The target is the molybdopterin synthase sulfur carrier subunit from Flavobacteriaceae: MEVKLIYHGKLAELMKFATEPFHTEALTAADLSSELLKLHPELANSTFQLAQKNAIISGHDPISEGTIDIFPPFSGG

The starting binder is a nanobody, numbered sequentially along its chain: QVQLQESGGGLVQAGGSLRLSCAASGNTDGFYLMGWYRQAPGKEREFVAAIDTGGTTFYADSVKGRFTISRDNAKNTVYLQMNSLKPEDTAVYYCASLVFGYWGQGTQVTVSS

The two are predicted to dock like this:
């Protein structure tokens, strides 16, 4: 499926870009998170959260085509 | 919500080994990408290692070949086997959920020369 990744706040600075079109075989937030860490090891320097359709997604939550927002953690880092 | 409890820290001589444990409880939705970070006095917290539910591992360059991360999904527990320890490994070690940013309280590891 095709997703558009948007990195927010300090994650955009860490990645050195804010938007990444991405083809994924992942079906859940957990699988996508592992795939992103594999593709971009620098994400390990900050923890992150995924959101889609204005809702935080996690674990076994399914993902769908479209925009996925990636935020730094609430408690700062 | 995930609750993370580290154990296994202590004082060890250079060249020695320690095994850290991190037991996760509560809502396990965040347990699928877990790892270890460390913070030495006067330094920023740094990534050490991570493991996903499928067993894929990720390591910082400074620990590759010396540290091994593993997990026991039945116990919701993540382990860090630290071998060939060096004084520069001295730090507070934190268990973390890399997604959501949940952190444990930390366990002190001190490596003496």
């Amino acid at each position: 499926m095709e997703v558009k990744l948007i990195y927010h706040g300090k994650l955009a600075e860490l990645m050195k870009f804010a938007t990444e079109p991405f083809h994924t075989e992942a079906l859940t937030a957990a699988d996508l998170s592992s795939e992103l860490l594999k593709l971009h090891p620098e994400l390990a320097n900050s923890t992150f959260q995924l959101a889609q359709k204005n809702a935080i997604i996690s674990g076994h939550d399914p993902i769908s085509e479209g925009t996925i927002d990636i935020f730094p953690p609430f408690s700062g880092g | 919500q995930v609750q993370l409890q580290e154990s296994g820290g202590g004082l060890v001589q250079a060249g020695g080994s320690l095994r850290l444990s991190c037991a996760a409880s509560g809502n396990t939705d965040g347990f699928y990408l877990m790892g270890w970070y460390r913070q030495a006095p006067g330094k920023e917290r740094e990534f050490v290692a991570a493991i996903d539910t499928g067993g894929t591992t990720f390591y910082a360059d400074s620990v590759k070949g010396r540290f091994t991360i593993s997990r026991d999904n039945a116990k919701n527990t993540v382990y860090l086997q630290m071998n060939s320890l060096k004084p520069e490994d001295t730090a507070v070690y934190y268990c973390a959920s890399l997604v959501f940013g949940y952190w444990g309280q930390g366990t002190q590891v001190t490596v003496s020369s």

All structures and binding outcomes here are computed predictions, with no measurement behind them.

Trial 1 makes G30R and Y32F in CDR1 and L98I in CDR3. The variant's engagement with the target likely fades. Neither it nor the starting design docks convincingly, so contacts cannot explain the difference. The start remains the baseline.

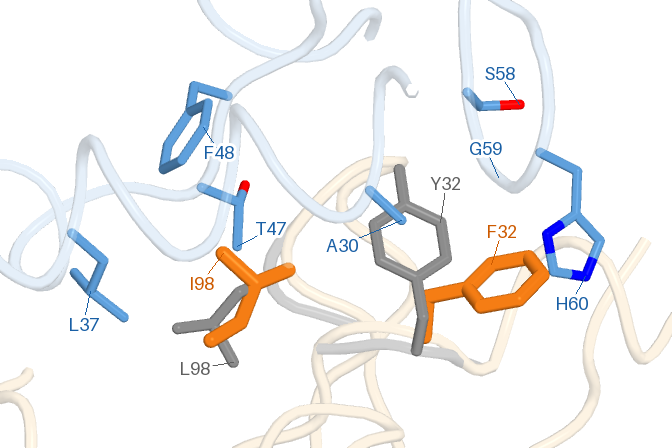
Y32F and L98I near target Ala30, Phe48 and Gly59, with old side chains gray, new ones orange and target residues blue. Each close-up shows one of several predicted models, with close polar atoms joined by dashes; some don't hold up in repeat predictions, and the text doesn't count them.

Trial 2 makes L98I and F100G in CDR3. With these swaps, the binder is predicted to bind better. A defined pose appears: Ile98 rests against target Phe48, and both Ile98 and Gly100 form backbone-to-backbone hydrogen bonds with it. Shedding the ring at 100 may let the main chains approach, though the swaps are not tested separately. Both enter the baseline.

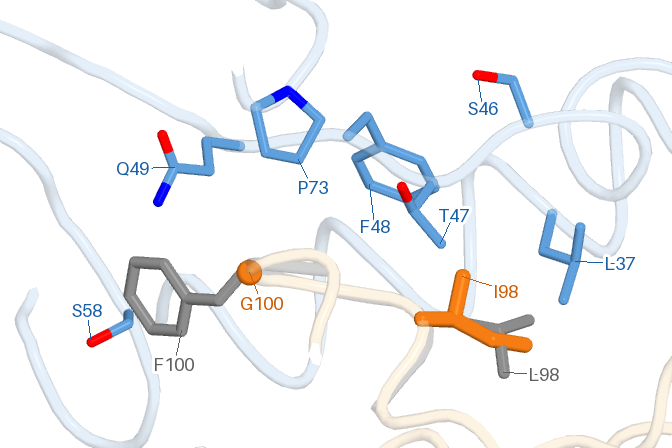
F100G and L98I beside target Thr47, Phe48 and Gln49.

Trial 3 makes F58G in CDR2 and V99L in CDR3. For predicted binding, the pair is very harmful. Binder Phe58 had covered target Leu37 and Lys38, and Val99 had touched target Phe48; now no reliable pose remains. Glycine removes a hydrophobic surface and leucine may crowd Phe48, so either could be responsible.

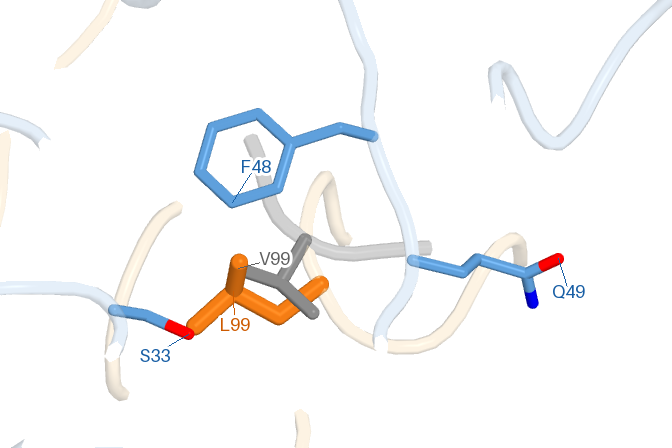
V99L near target Ser33, Phe48 and Gln49.

Trial 4 makes A50L in CDR2 and S97D in CDR3. The modelled outcome is a strongly destabilized complex, with no settled pose. Binder Ala50 had only grazed target Leu37, and Ser97 target Thr47. Such light contact need not mean spare room: leucine may be too bulky, or aspartate's charge costly to bury.

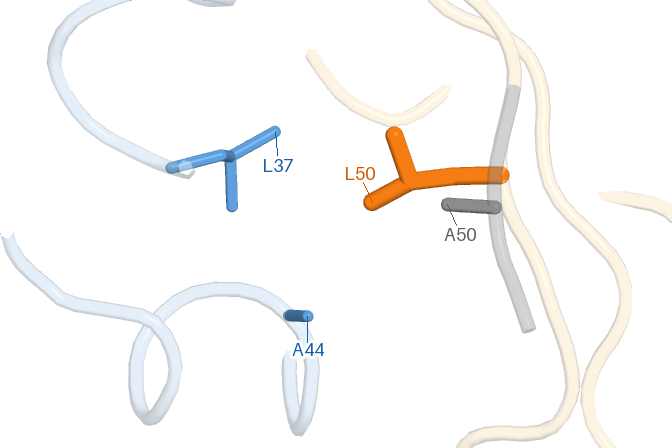
A50L near target Leu37 and Ala44.

Trial 5 introduces F58Y and I98F, and the nanobody becomes a far weaker binder in the prediction. Docking turns uncertain, leaving no support for the contacts of binder 58 with target Leu37 and Lys38, or of binder 98 with target Phe48. A ring at 98 may disturb the backbone pairing, but the added hydroxyl at 58 cannot be cleared.

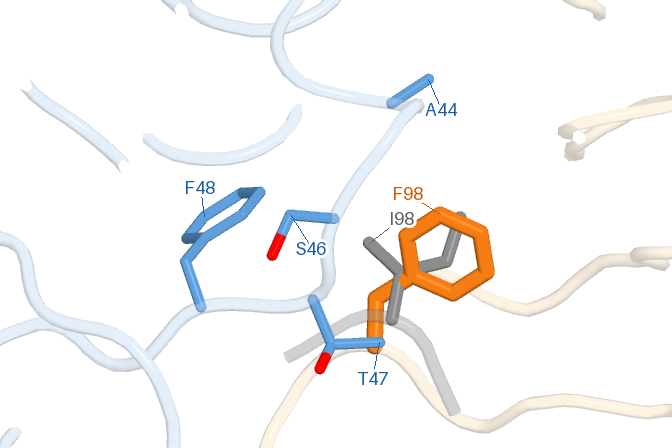
I98F laid onto the earlier design's pose, near target Ser46, Thr47 and Phe48.

Trial 6 makes Y32F, F58I and G100P. Engagement likely fades sharply, and the pose dissolves. Binder Tyr32 had lain against target Ala30, Ser58 and Gly59, hydrogen bonding to the Gly59 backbone. The swaps remove its hydroxyl, take away the ring over target Leu37, and put rigid proline, which lacks a backbone NH, where Gly100 paired with target Phe48. Their effects cannot be separated.

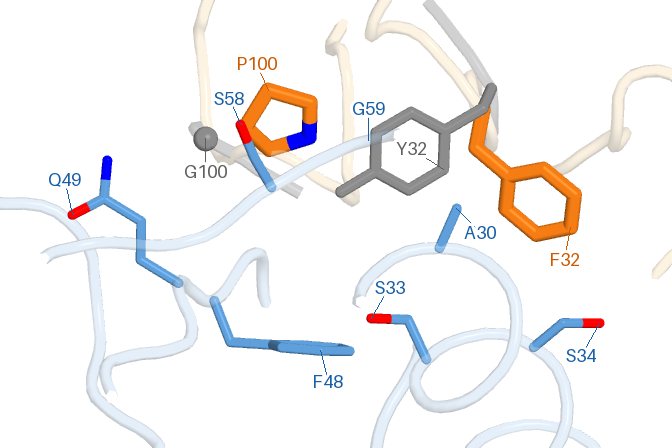
Y32F and G100P with target Ala30, Phe48, Ser58 and Gly59.

Trial 7 makes F31S in CDR1 and G100F. With these, the binder is expected to bind much worse, and it finds no dependable pose. Binder Phe31 had no lasting target contact, whereas Gly100 bonded to the backbone of target Phe48. The restored ring at 100 is therefore the likelier culprit, though Phe31 could help shape its loop.

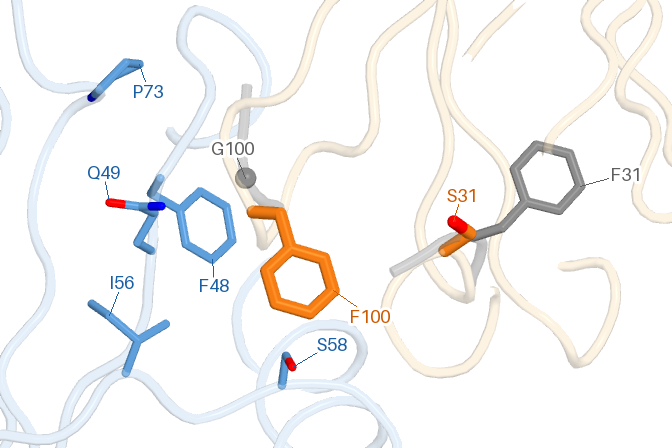
G100F and F31S with target Phe48, Gln49, Ser58 and Pro73.

Trial 8 makes D52S in CDR2 and G101E in CDR3. For computed binding, the combination is highly detrimental, leaving the binder's placement unresolved. Its Asp52 had touched and hydrogen bonded to target Ser34, which a shorter serine may not reach. Its Gly101 had skimmed target Thr47 and Pro73, where glutamate would add both bulk and charge.

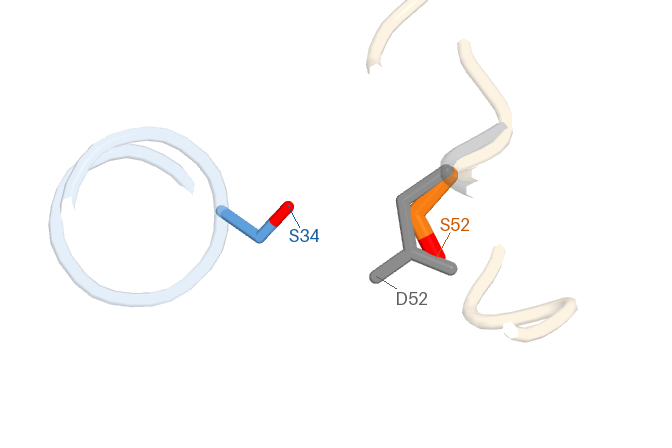
D52S laid onto the earlier design's pose, beside target Ser34.

Trial 9 makes A50W and G101H. The predicted outcome is a badly destabilized complex. Rings replace tiny binder residues that had brushed target Leu37 (Ala50) and target Thr47 and Pro73 (Gly101), and no credible pose survives. Together with trials 4 and 8, this suggests limited room, although neither position is changed alone.

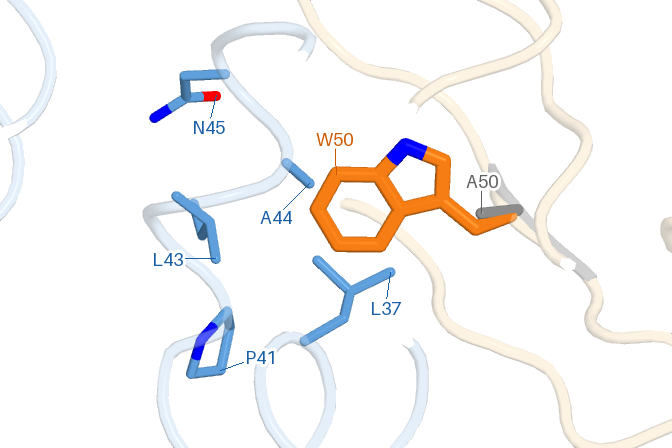
A50W laid onto the earlier design's pose, near target Leu37, Pro41 and Ala44.

Trial 10 introduces L33V alone in CDR1, and the nanobody becomes a much weaker predicted binder. Its Leu33 had nestled against Ser33 and Leu37 on the target's helix; with valine, the pose is lost. Valine is also hydrophobic but is shorter and branches closer to the backbone, so leucine's reach and shape appear to matter.

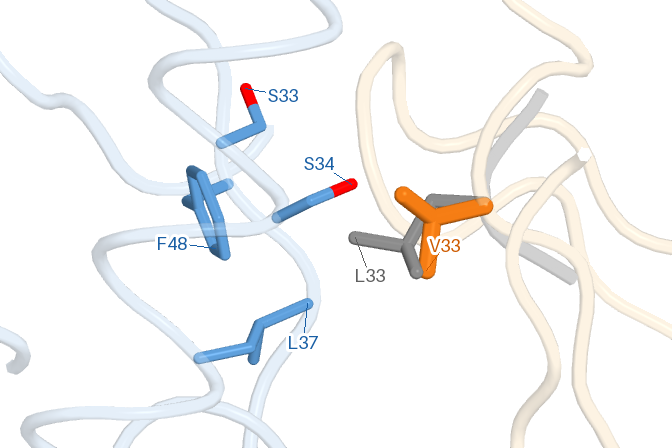
L33V near target Ser33, Ser34, Leu37 and Phe48.

Trial 11 makes F58W. Engagement with the target likely intensifies. Binder Trp58 keeps phenylalanine's contacts with target Leu37 and Lys38, extends to Ser34, and hydrogen bonds to the Leu37 backbone. The indole plausibly suits this helix by offering both a broad face and an NH donor. Elsewhere, binder Tyr37 gains contact with target Ala44, and binder Thr56 with target Lys38. Trp58 joins the baseline.

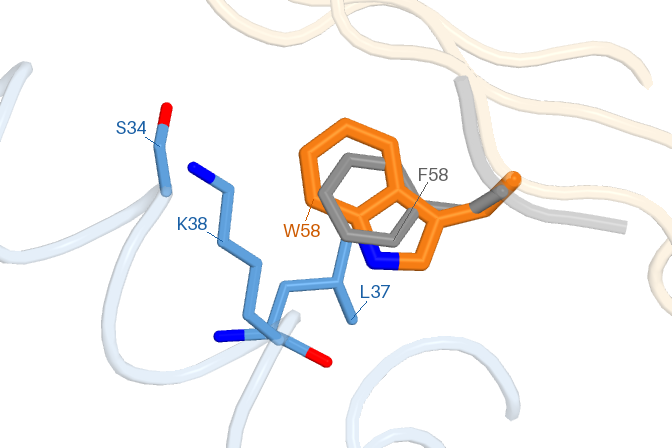
F58W against target Ser34, Leu37 and Lys38.

Trial 12 makes Y32F and S97T. With both, the binder should bind better, according to the prediction. Binder Tyr32 touches target Ala30 and Gly59 but has no hydrogen bond in this baseline, so its hydroxyl may be dispensable. Phe32 keeps those contacts and adds target Ser33. Thr97, like serine, only grazes target Thr47, while binder Tyr37 loses its packing against target Ala44. The contacts point toward Phe32 without isolating it, and both swaps carry forward.

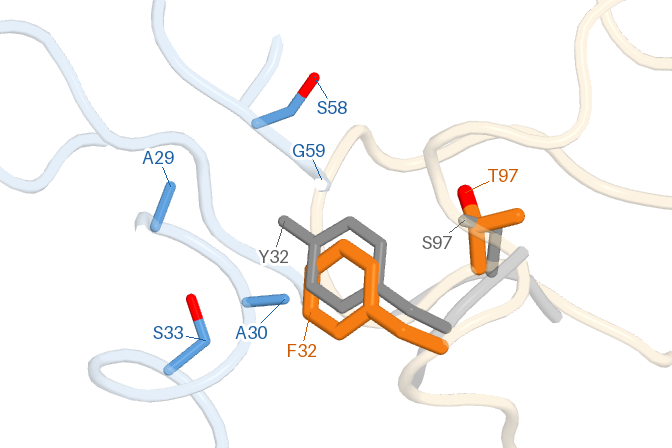
Y32F and S97T with target Ala30, Ser33 and Gly59.

Trial 13 makes W58F. For predicted binding, this reversal is harmful. Binder Phe58 still lies on target Leu37 and Lys38, but the hydrogen bond to the Leu37 backbone disappears. This supports the inference that the indole NH contributes, and Trp58 stays.

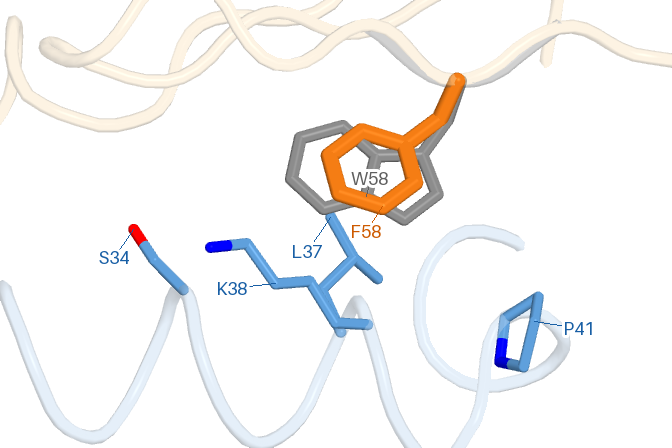
W58F beside target Ser34, Leu37 and Lys38.

Trial 14 makes D29N and L33F in CDR1, plus T97I. In the model, this severely destabilizes the complex, and no clear pose emerges. Binder Asp29 had lightly touched target Ser58 and Gly59, and Thr97 target Thr47, while Leu33 sat firmly on target Ser33 and Leu37. A ring may fit poorly at 33, already sensitive to valine, but the other swaps could share the blame.

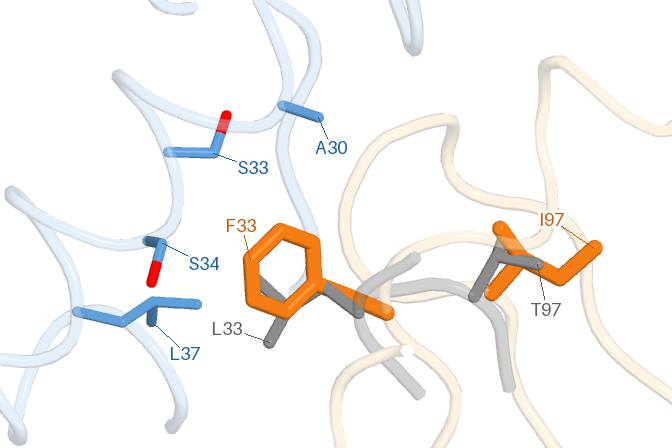
L33F and T97I near target Ala30, Ser33 and Leu37.

Trial 15 introduces T97L and I98E, and the nanobody is expected to become a far weaker binder. It no longer docks consistently. Glutamate puts a charge where binder Ile98 met the nonpolar ring of target Phe48, which may also undo their backbone pairing. Leucine adds bulk where binder Thr97 just reached target Thr47.

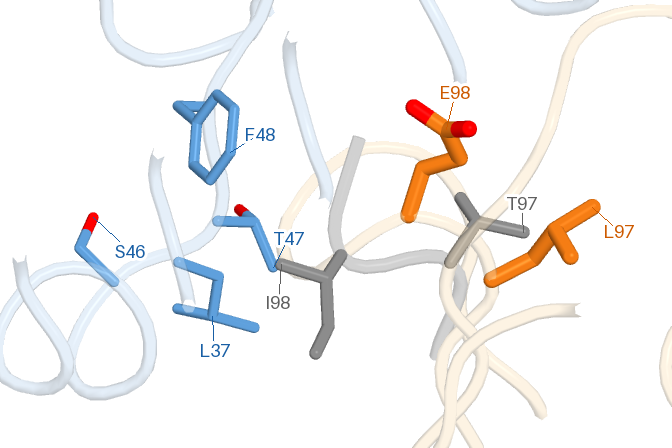
I98E and T97L laid onto the earlier design's pose, near target Thr47 and Phe48.

Trial 16 makes T28I, G30R and F31T in CDR1. Engagement likely grows stronger. Binder Arg30 reaches target Ser58, which glycine did not steadily touch, while positions 28 and 31 stay without lasting contact. Unchanged binder Asp29 now lies against target Gly59 and hydrogen bonds to both the backbone and side chain of target His60. Binder Asp52 loses its packing on target Ser34. The loop seems to reseat, with no single swap creditable, and all three enter the baseline.

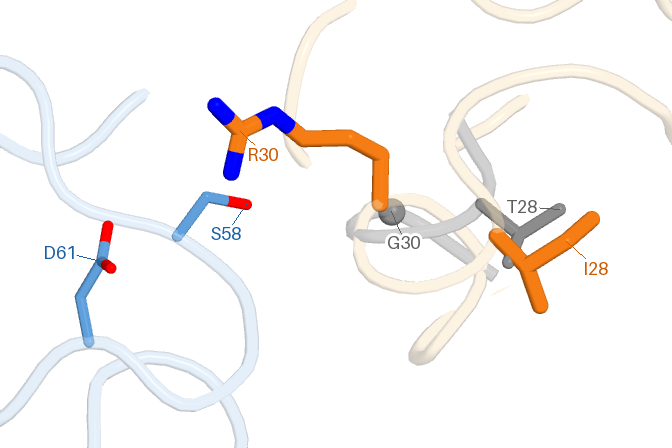
G30R and T28I near target Ser58 and Asp61.

Trial 17 makes F32H, T97S and G100N. With these, the binder is predicted to bind far worse, although a pose persists. Binder His32 still touches target Ala30 and hydrogen bonds to its backbone and to target Ser34, but gives up phenylalanine's contacts with target Ser33, Ser58 and Gly59. Binder Arg30 leaves target Ser58, while Asp29 gains packing on target His60. Ser97 still grazes target Thr47, and Asn100 keeps the backbone bond to target Phe48. The new polar contacts apparently fail to repay the lost packing, though His32 is not isolated.

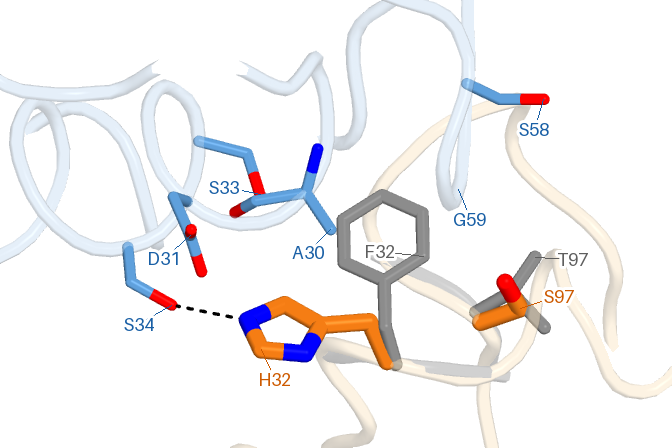
F32H and T97S with target Ala30, Ser33, Ser34, Ser58 and Gly59.

The best design overall comes from trial 16 and carries T28I, G30R, F31T, Y32F, F58W, S97T, L98I and F100G. It has a confidently modelled interface and far better predicted binding than the start: QVQLQESGGGLVQAGGSLRLSCAASGNIDRTFLMGWYRQAPGKEREFVAAIDTGGTTWYADSVKGRFTISRDNAKNTVYLQMNSLKPEDTAVYYCATIVGGYWGQGTQVTVSS

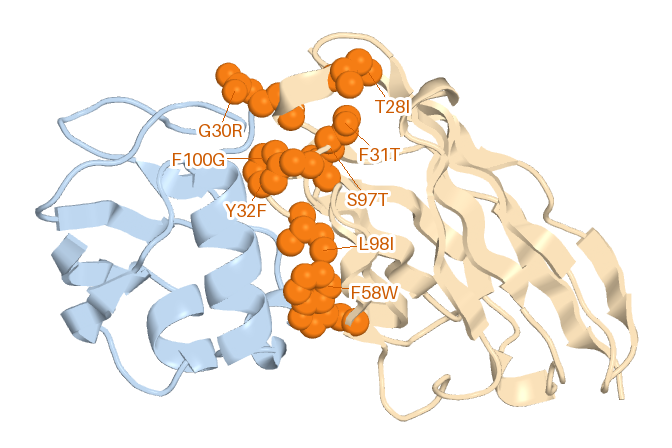
The whole final complex, with the target pale blue, the binder pale orange and side chains that differ from the start as orange spheres.

Against this target, the predictions favor a CDR3 that pairs its backbone with target Phe48, using aliphatic Ile98 and Val99 beside Gly100. On the target's helix, they favor binder Leu33 against Ser33 and Leu37, and Trp58 covering Leu37 and Lys38 while bonding to the backbone. These two choices have the clearest support, from single swaps. Binder Asp52 supplies a hydrogen bond to target Ser34, and Thr56 meets target Lys38.

In CDR1, the predictions favor a nonpolar ring at 32 spanning target Ala30, Ser33, Ser58 and Gly59, with Asp29 bonding to target His60 and Arg30 against target Ser58. In the binder's framework, Tyr37 bonds to the backbone of target Ala44, Phe47 rests on that same residue, and Trp103 meets target Thr47.

The predictions disfavor valine at binder 33 and anything tried at 58 other than tryptophan. On weaker evidence from combined swaps, they also disfavor bulk or charge at 50, 97 and 101, a ring or charge at 98, phenylalanine or proline at 100, and histidine at 32.